The target is a STAS-like domain-containing protein from Gammaproteobacteria, and the sequence used here may represent just one domain of it. The binding site spans two helical stretches and the short strand between them, and mixes hydrophobic with charged side chains.

Target sequence: MNTIKVFELSGKNAVSIQGGRKLHEKIKDDLLAGRSVELDFEGVKIFASPFFNSSIGVFIKDIPIQTLMQRLEVKNLEQNGKELLNHVIDNAIRYYKSEGSIKNAFDEDPSEH

The binder is a nanobody of 113 residues, with three variable loops, CDR1 to CDR3, on a supporting framework.

Starting sequence: QVQLQESGGGLVQPGGSLRLSCAASGTKDSFKFFGWYRQAPGKERELVASIFIRDLEFYAESVEGRFTISRDNVKNTLYLQMNSLKPEDTAMYYCRDFFWSSWGQGTQVTVSS

Co-folded model of the target and the binder:
């Protein structure tokens, strides 16, 4: 399993699209080849959606979420980072699952409980 | 520090049912992405069901239609309802949040004729 120290890529602030793309490029070949990757967020303190969207969320276009959950592990991510990543993944699932159908944004009324 | 405790396994006849539980102690916000995994002797661990923020569910093809994942966010507990059990479902079953890199002891499910 390959462990990526995210701090070495982004420093304290995991916030930018460019930083997220660097991380994405570092891990995509391993994940696509069926290898596991661990992301170590030790020392990373500030998070923003552009970073997570461009590093992890974009995988959902090309990799089933179940496969991503099996191959990608995350450690030392602080609670606010976990919450943000949860929302990024949820939004990406919704976006890419709806790509084959045209959905109006106003049809987001929660019909499930 | 958060601990996940699997329970509910046992010996059951083919065609029978079991309900597995996964109780977590700690912050509820870190448990929005859950999966149930299983590992049979001599096989790699596989993800069989997962659940996300809006209770979006995913299943491995081998269990679809027979297994149901659910959660109770008040009790901070994840469930796996297993119906129409087959001998090939025999395995050690684990629950895991996407953000943990370690595994618990699991709960054994044995389906024997």
């Amino acid at each position: 399993m390959n462990t990526i120290k995210v701090f070495e890529l982004s420093g304290k602030n995991a916030v930018s699209i460019q930083g997220g793309r660097k991380l994405h490029e570092k891990i995509k070949d391993d994940l696509l080849a069926g290898r596991s990757v661990e992301l170590d967020f030790e020392g990373v303190k500030i998070f923003a959606s552009p970073f997570f969207n461009s590093s992890i969320g974009v995988f959902i276009k090309d990799i089933p979420i179940q496969t991503l959950m099996q191959r990608l592990e995350v450690k030392n991510l602080e609670q606010n980072g976990k919450e943000l990543l949860n929302h990024v993944i949820d939004n990406a699932i919704r976006y890419y699952k709806s790509e084959g159908s045209i959905k109006n944004a106003f049809d987001e009324d929660p019909s499930e409980h | 520090q958060v601990q996940l405790q699997e329970s509910g396994g046992g010996l059951v006849q083919p065609g029978g049912s079991l309900r597995l539980s996964c109780a977590a102690s700690g912050t509820k916000d870190s448990f929005k992405f859950f999966g149930w995994y299983r590992q049979a002797p001599g096989k790699e661990r596989e993800l069989v069901a997962s659940i996300f923020i809006r209770d979006l569910e995913f299943y491995a093809e081998s269990v679809e239609g027979r297994f149901t994942i659910s959660r109770d966010n008040v009790k901070n507990t994840l469930y796996l309802q297993m119906n129409s059990l087959k001998p090939e479902d025999t395995a050690m079953y684990y629950c895991r949040d996407f953000f943990w890199s370690s595994w618990g002891q699991g709960t054994q499910v044995t389906v024997s004729s």

Numbering runs sequentially along each chain and follows no antibody scheme. Swaps always name binder residues, and each design is built on and compared with the best so far, called the working design. All structures and binding outcomes here are computed, not measured.

## Design 1: F34P

F34, in CDR1, only grazes target M69. With F34P, the binder is predicted to underperform the starting design, which is kept. No reliable bound arrangement emerges. Proline lacks a backbone NH and restricts the chain, so it may distort the base of the loop.

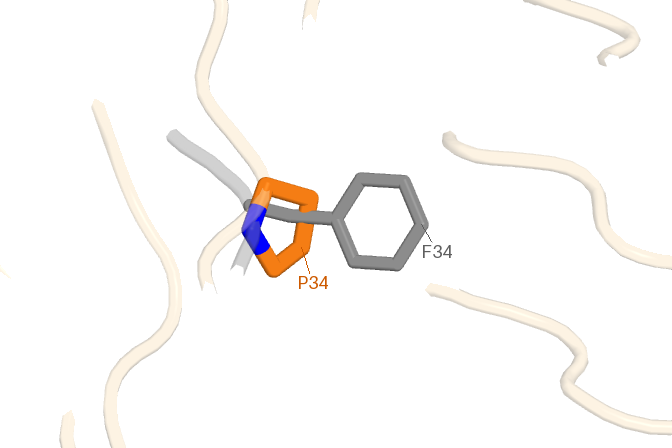
Close-up of F34P, with the old side chain gray and the new one orange; target residues, blue in these views, are too distant to appear here. Only one of the repeated predictions is pictured each time, with dashes for its possible hydrogen bonds; only those that persist from model to model count as bonds in the text.

## Design 2: D29V

D29, in CDR1, lies against target E83, bringing two negative charges together. After D29V, the binder is predicted to bind tighter, and this becomes the working design. Valine makes no lasting target contact, so the gain probably comes from removing repulsion.

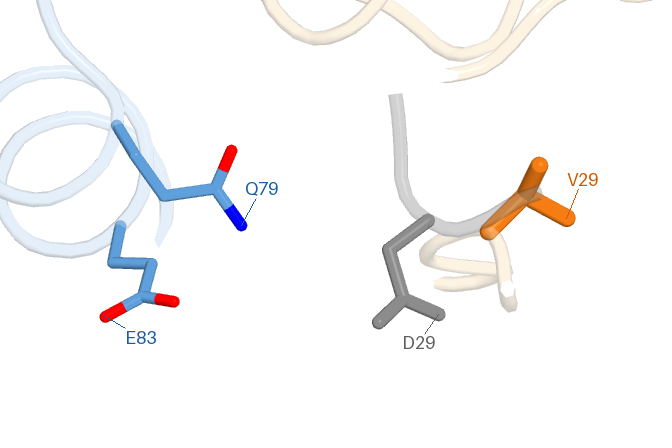
D29V with target Q79 and E83.

## Design 3: F33Y

F33, in CDR1, rests on target N86, I89, D90 and I93. F33Y makes little difference to predicted binding and is not kept. Tyrosine retains the isoleucines but loses N86 and D90, while CDR3 gains hydrophobic contacts elsewhere. Either ring appears adequate to cover the isoleucines.

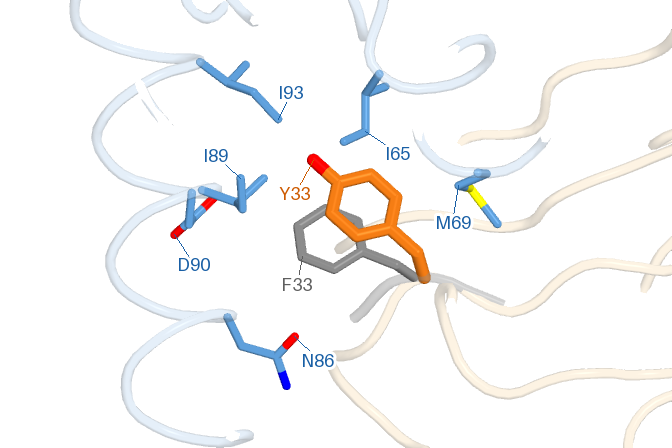
F33Y with target I65, M69, N86, I89, D90 and I93.

## Design 4: D55N+W100N

D55, in CDR2, has no stable partner, while W100, in CDR3, leans on target K82. The double swap is predicted to fall behind the working design and is dropped. The model cannot place the binder with confidence. Losing the broad tryptophan ring is a plausible cause, but neither swap is tried alone.

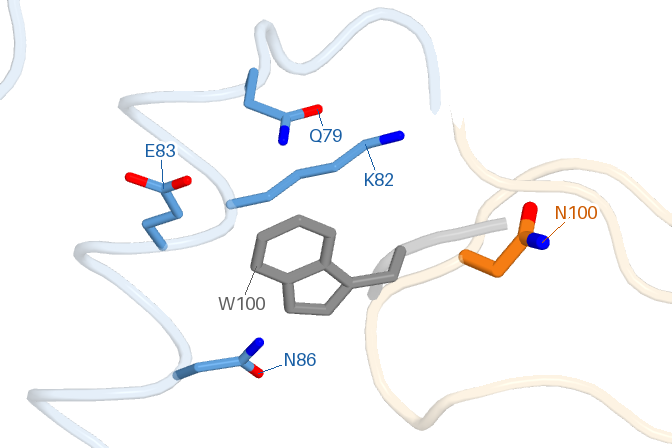
W100N, laid onto the earlier design's pose, with target Q79, K82, E83 and N86.

## Design 5: S50G

S50, in CDR2, touches target M69. After S50G, the binder is expected to bind much as before, so serine stays. Glycine hardly reaches the methionine, suggesting that this small contact contributes little.

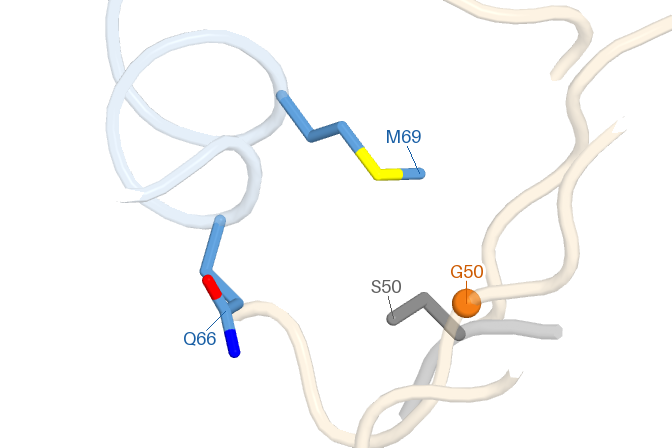
S50G with target Q66 and M69.

## Design 6: R54A

R54, in CDR2, sits near target R94 and K97, which share its positive charge. R54A leaves computed binding about the same and is not adopted. Alanine has no consistent target contact. Unlike in design 2, removing a like charge brings no evident gain, perhaps because these long side chains can bend away from each other.

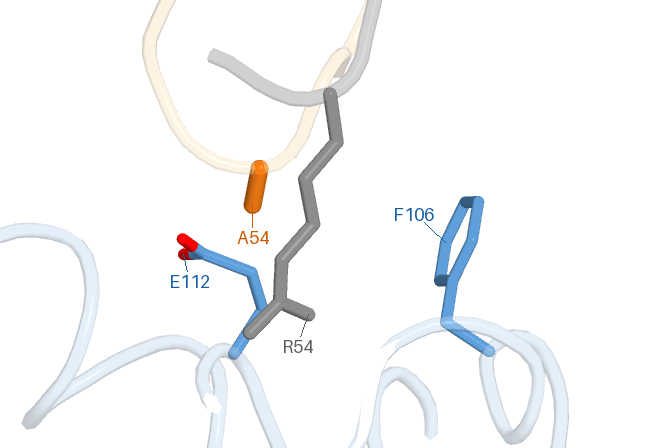
R54A with target F106 and E112.

## Design 7: S30D+G35I

In CDR1, S30 makes no regular target contact and G35 just brushes target M69. With S30D+G35I, the binder is expected to underperform the working design, and both swaps are discarded. Its placement becomes uncertain. Isoleucine may crowd M69, or the new negative charge may be unwelcome; the two effects cannot be separated.

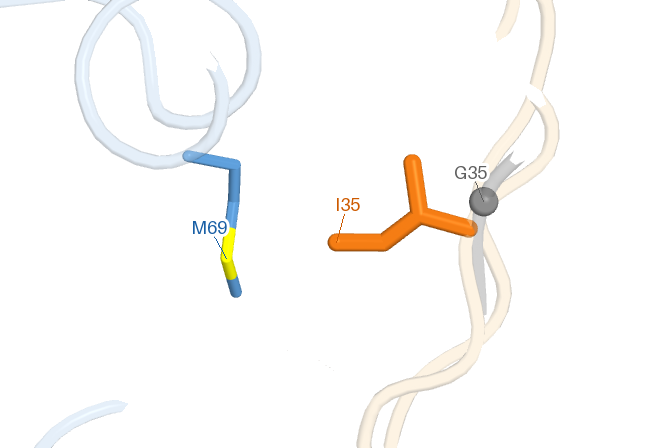
G35I with target M69.

## Design 8: R96Y

R96, in CDR3, forms a salt bridge with target E73. After R96Y, the binder is predicted to bind much more loosely, so arginine stays. No dependable pose is found. A neutral tyrosine cannot replace the charge pairing, which may anchor CDR3 to the target's strand.

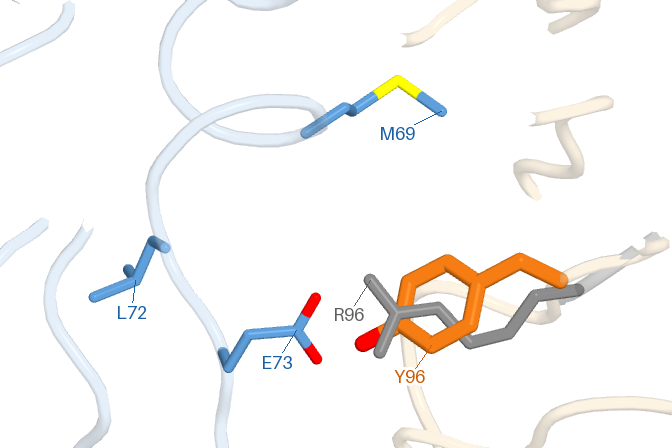
R96Y, laid onto the earlier design's pose, with target M69, L72 and E73.

## Design 9: F98K

F98, in CDR3, nestles against target L68 and M69. F98K is expected to impair binding and is set aside. The complex is no longer modelled convincingly. Lysine likely fits poorly because it replaces a ring with a charge on a hydrophobic surface.

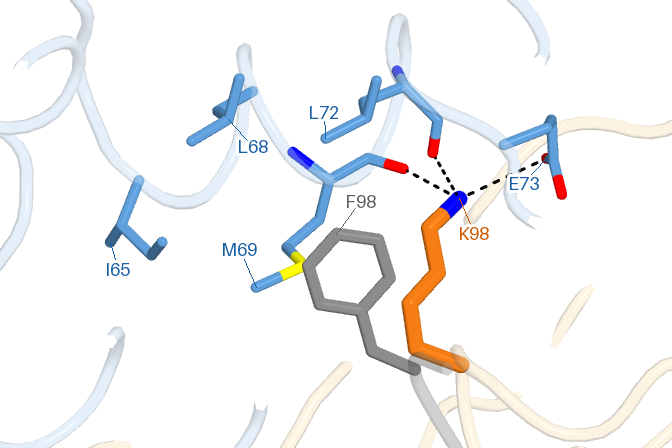
F98K with target I65, L68, M69, L72 and E73.

## Design 10: G35D

This swap also concerns G35, the glycine at the edge of target M69. With G35D, the binder is predicted to fall far short of the working design, so glycine remains. No settled pose results. Together with design 7, this suggests little room for a side chain here, and burying a charge beside methionine would add a further cost.

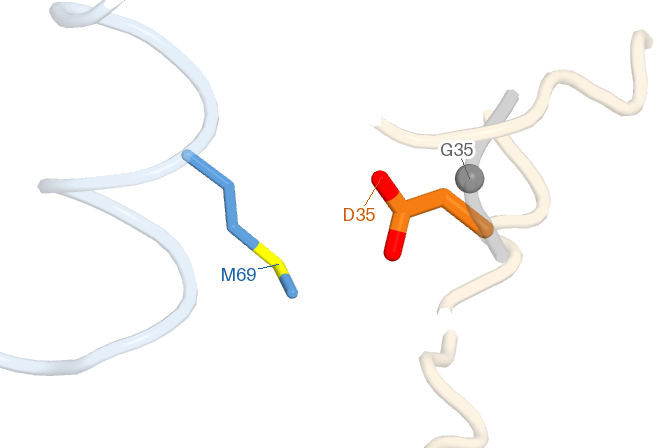
G35D with target M69.

## Design 11: R96F

R96, the partner of target E73, now becomes phenylalanine. After R96F, the binder is expected to bind far more weakly, and the swap is rejected. The binder again lacks a trustworthy position. Both aromatic replacements fare alike, pointing to the lost salt bridge, although poor accommodation of a ring could contribute.

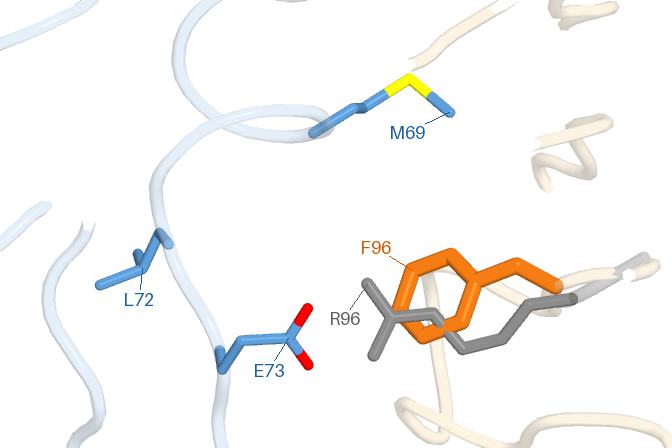
R96F, laid onto the earlier design's pose, with target M69, L72 and E73.

## Design 12: F98W

Here F98, which covers target L68 and M69, receives a larger ring. F98W is predicted to improve binding and joins D29V in the working design. The pose shifts, and tryptophan contacts target I65, L68, M69, L72 and I89 while hydrogen bonding to the L72 backbone. It seems to fill the hydrophobic patch more completely, and its ring NH offers a donor that phenylalanine lacks.

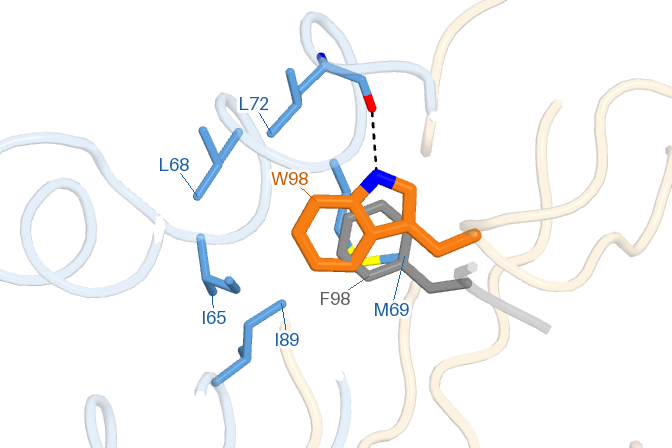
F98W with target I65, L68, M69, L72 and I89.

## Design 13: F34L

F34 still has only a glancing contact with target M69. With F34L, the binder is predicted to outperform the working design, and the swap is carried forward. Leucine is just as peripheral, but the pose shifts and the neighboring binder residue F33 gains target I65, M69 and I93. The effect is probably indirect: leucine may reseat the loop while preserving backbone geometry that proline would disturb.

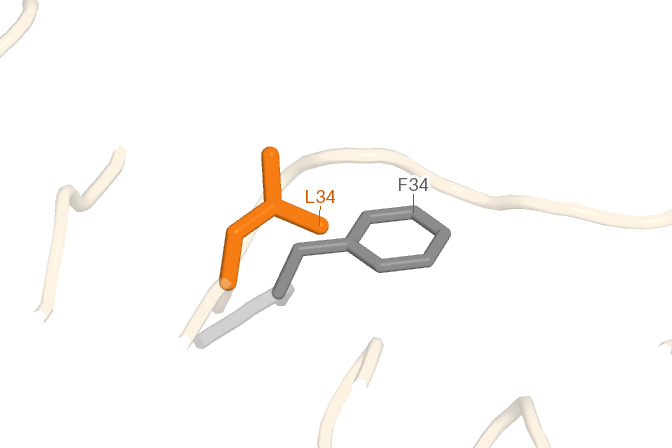
F34L, with no target residue near enough to draw.

## Design 14: K32T+R96H

K32, in CDR1, skims target N86, and R96 pairs with target E73. After K32T+R96H, the modelled binding is much looser, so neither swap is kept. In a shifted pose, threonine still skims N86, histidine scarcely reaches E73, and binder F33 loses its recent gains. Histidine is short and mostly neutral, so the missing salt bridge fits the earlier results at 96, though K32T may share responsibility.

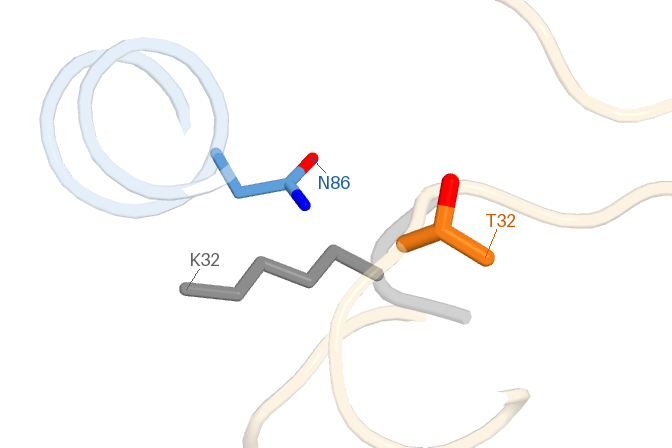
K32T with target N86, the old binder laid onto the new pose.

## Design 15: S101E

S101, in CDR3, has no persistent target contact. S101E is predicted to weaken binding, and serine is retained. Glutamate meets target K75 and hydrogen bonds to the backbone of target N76. Meanwhile, binder F33 loses target I65 and M69, and binder Y37 loses its hydrogen bond to the M69 backbone. Gains at the rim may be outweighed by losses at the center.

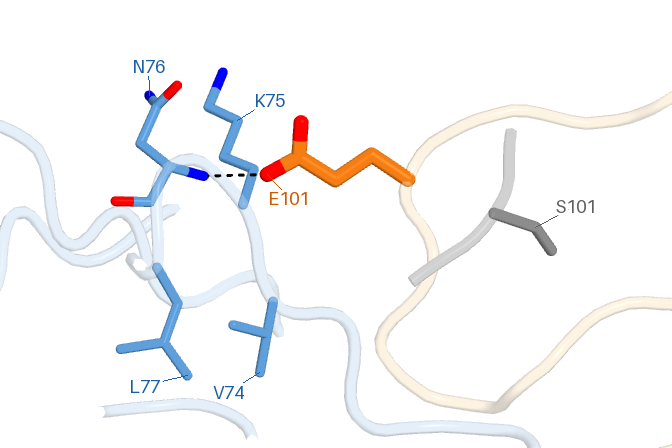
S101E with target V74, K75, N76 and L77, the old binder laid onto the new pose.

## Design 16: K28T+K32Y

In CDR1, K28 lies along target Q79 and K32 makes only slight contact with target N86. With K28T+K32Y, the binder is expected to outperform the working design and takes its place. Threonine has no steady partner, whereas tyrosine spreads over target N86, H87 and D90 and hydrogen bonds to H87. Binder E44 also gains a salt bridge with target R71. A ring with a polar tip plausibly suits this polar helix surface, but neither swap can be credited alone.

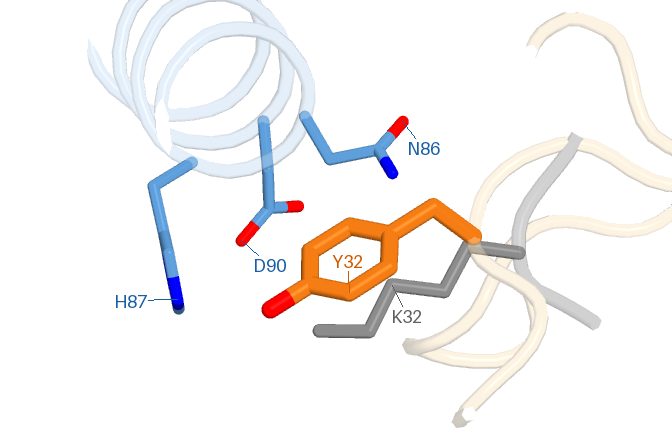
K32Y with target N86, H87 and D90.

## Design 17: R54S+F99E

R54 now lies against target D90 and R94, forming a salt bridge with D90. F99, in CDR3, covers target V74, L85 and I89. After R54S+F99E, the binder is predicted to bind far more loosely, and the working design stands. The pose shifts: serine hydrogen bonds to D90, and glutamate leaves the hydrophobic patch for a salt bridge with target K82. Uncovering that patch is a likely cost. R54 may matter too, since its earlier harmless removal preceded its pairing with D90.

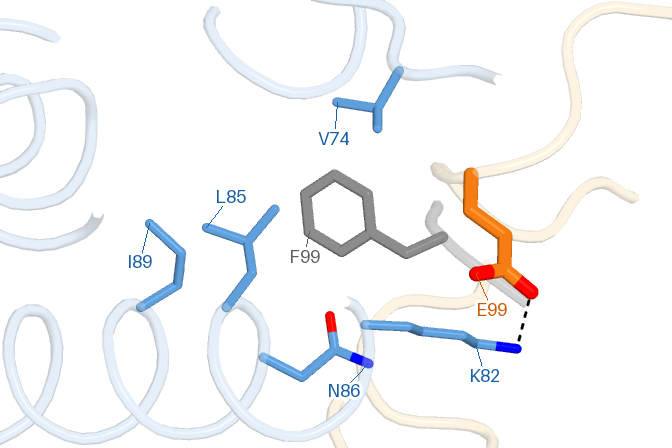
F99E with target V74, K82, L85, N86 and I89.

## What this target wants

The best overall is design 16, which carries K28T+D29V+K32Y+F34L+F98W. It is predicted to bind far better than the start, with a confidently modelled interface.

Final sequence: QVQLQESGGGLVQPGGSLRLSCAASGTTVSFYFLGWYRQAPGKERELVASIFIRDLEFYAESVEGRFTISRDNVKNTLYLQMNSLKPEDTAMYYCRDWFWSSWGQGTQVTVSS

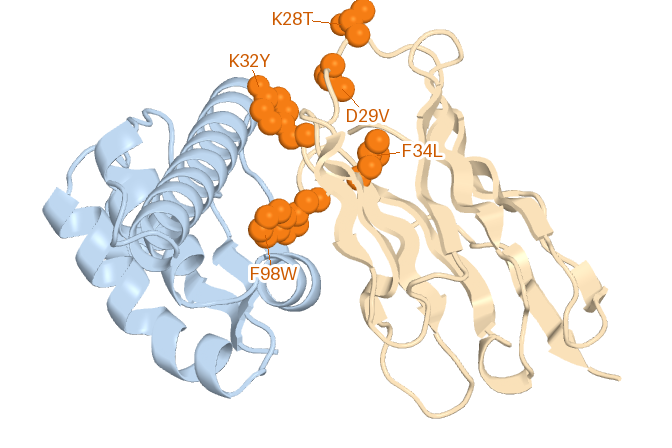
The final complex, with the target pale blue, the binder pale orange and side chains that differ from the start as orange spheres.

The predictions favor a binder that covers the target's hydrophobic surface, centered on M69 and I89, with aromatic side chains. Tryptophan at 98 reaches across this surface and bonds to the target's L72 backbone, with binder F33, F52 and F99 covering the surroundings. Beside it, arginine at 96 pairs with target E73, and every design lacking that arginine is predicted to be much worse.

In CDR1, the models prefer uncharged valine to aspartate at 29, and favor leucine at 34 and glycine at 35. Tyrosine at 32, tried together with threonine at 28, appears to suit the polar surface around target H87. In the earlier pose, position 33 accepts tyrosine, and 50 and 54 tolerate smaller residues.

The predictions discourage a negative charge near target E83, proline at 34, added bulk or charge at 35, and charges in place of the rings at 98 and probably 99. New polar contacts at the rim, like those of glutamate at 101, seem worthwhile only if the central packing survives.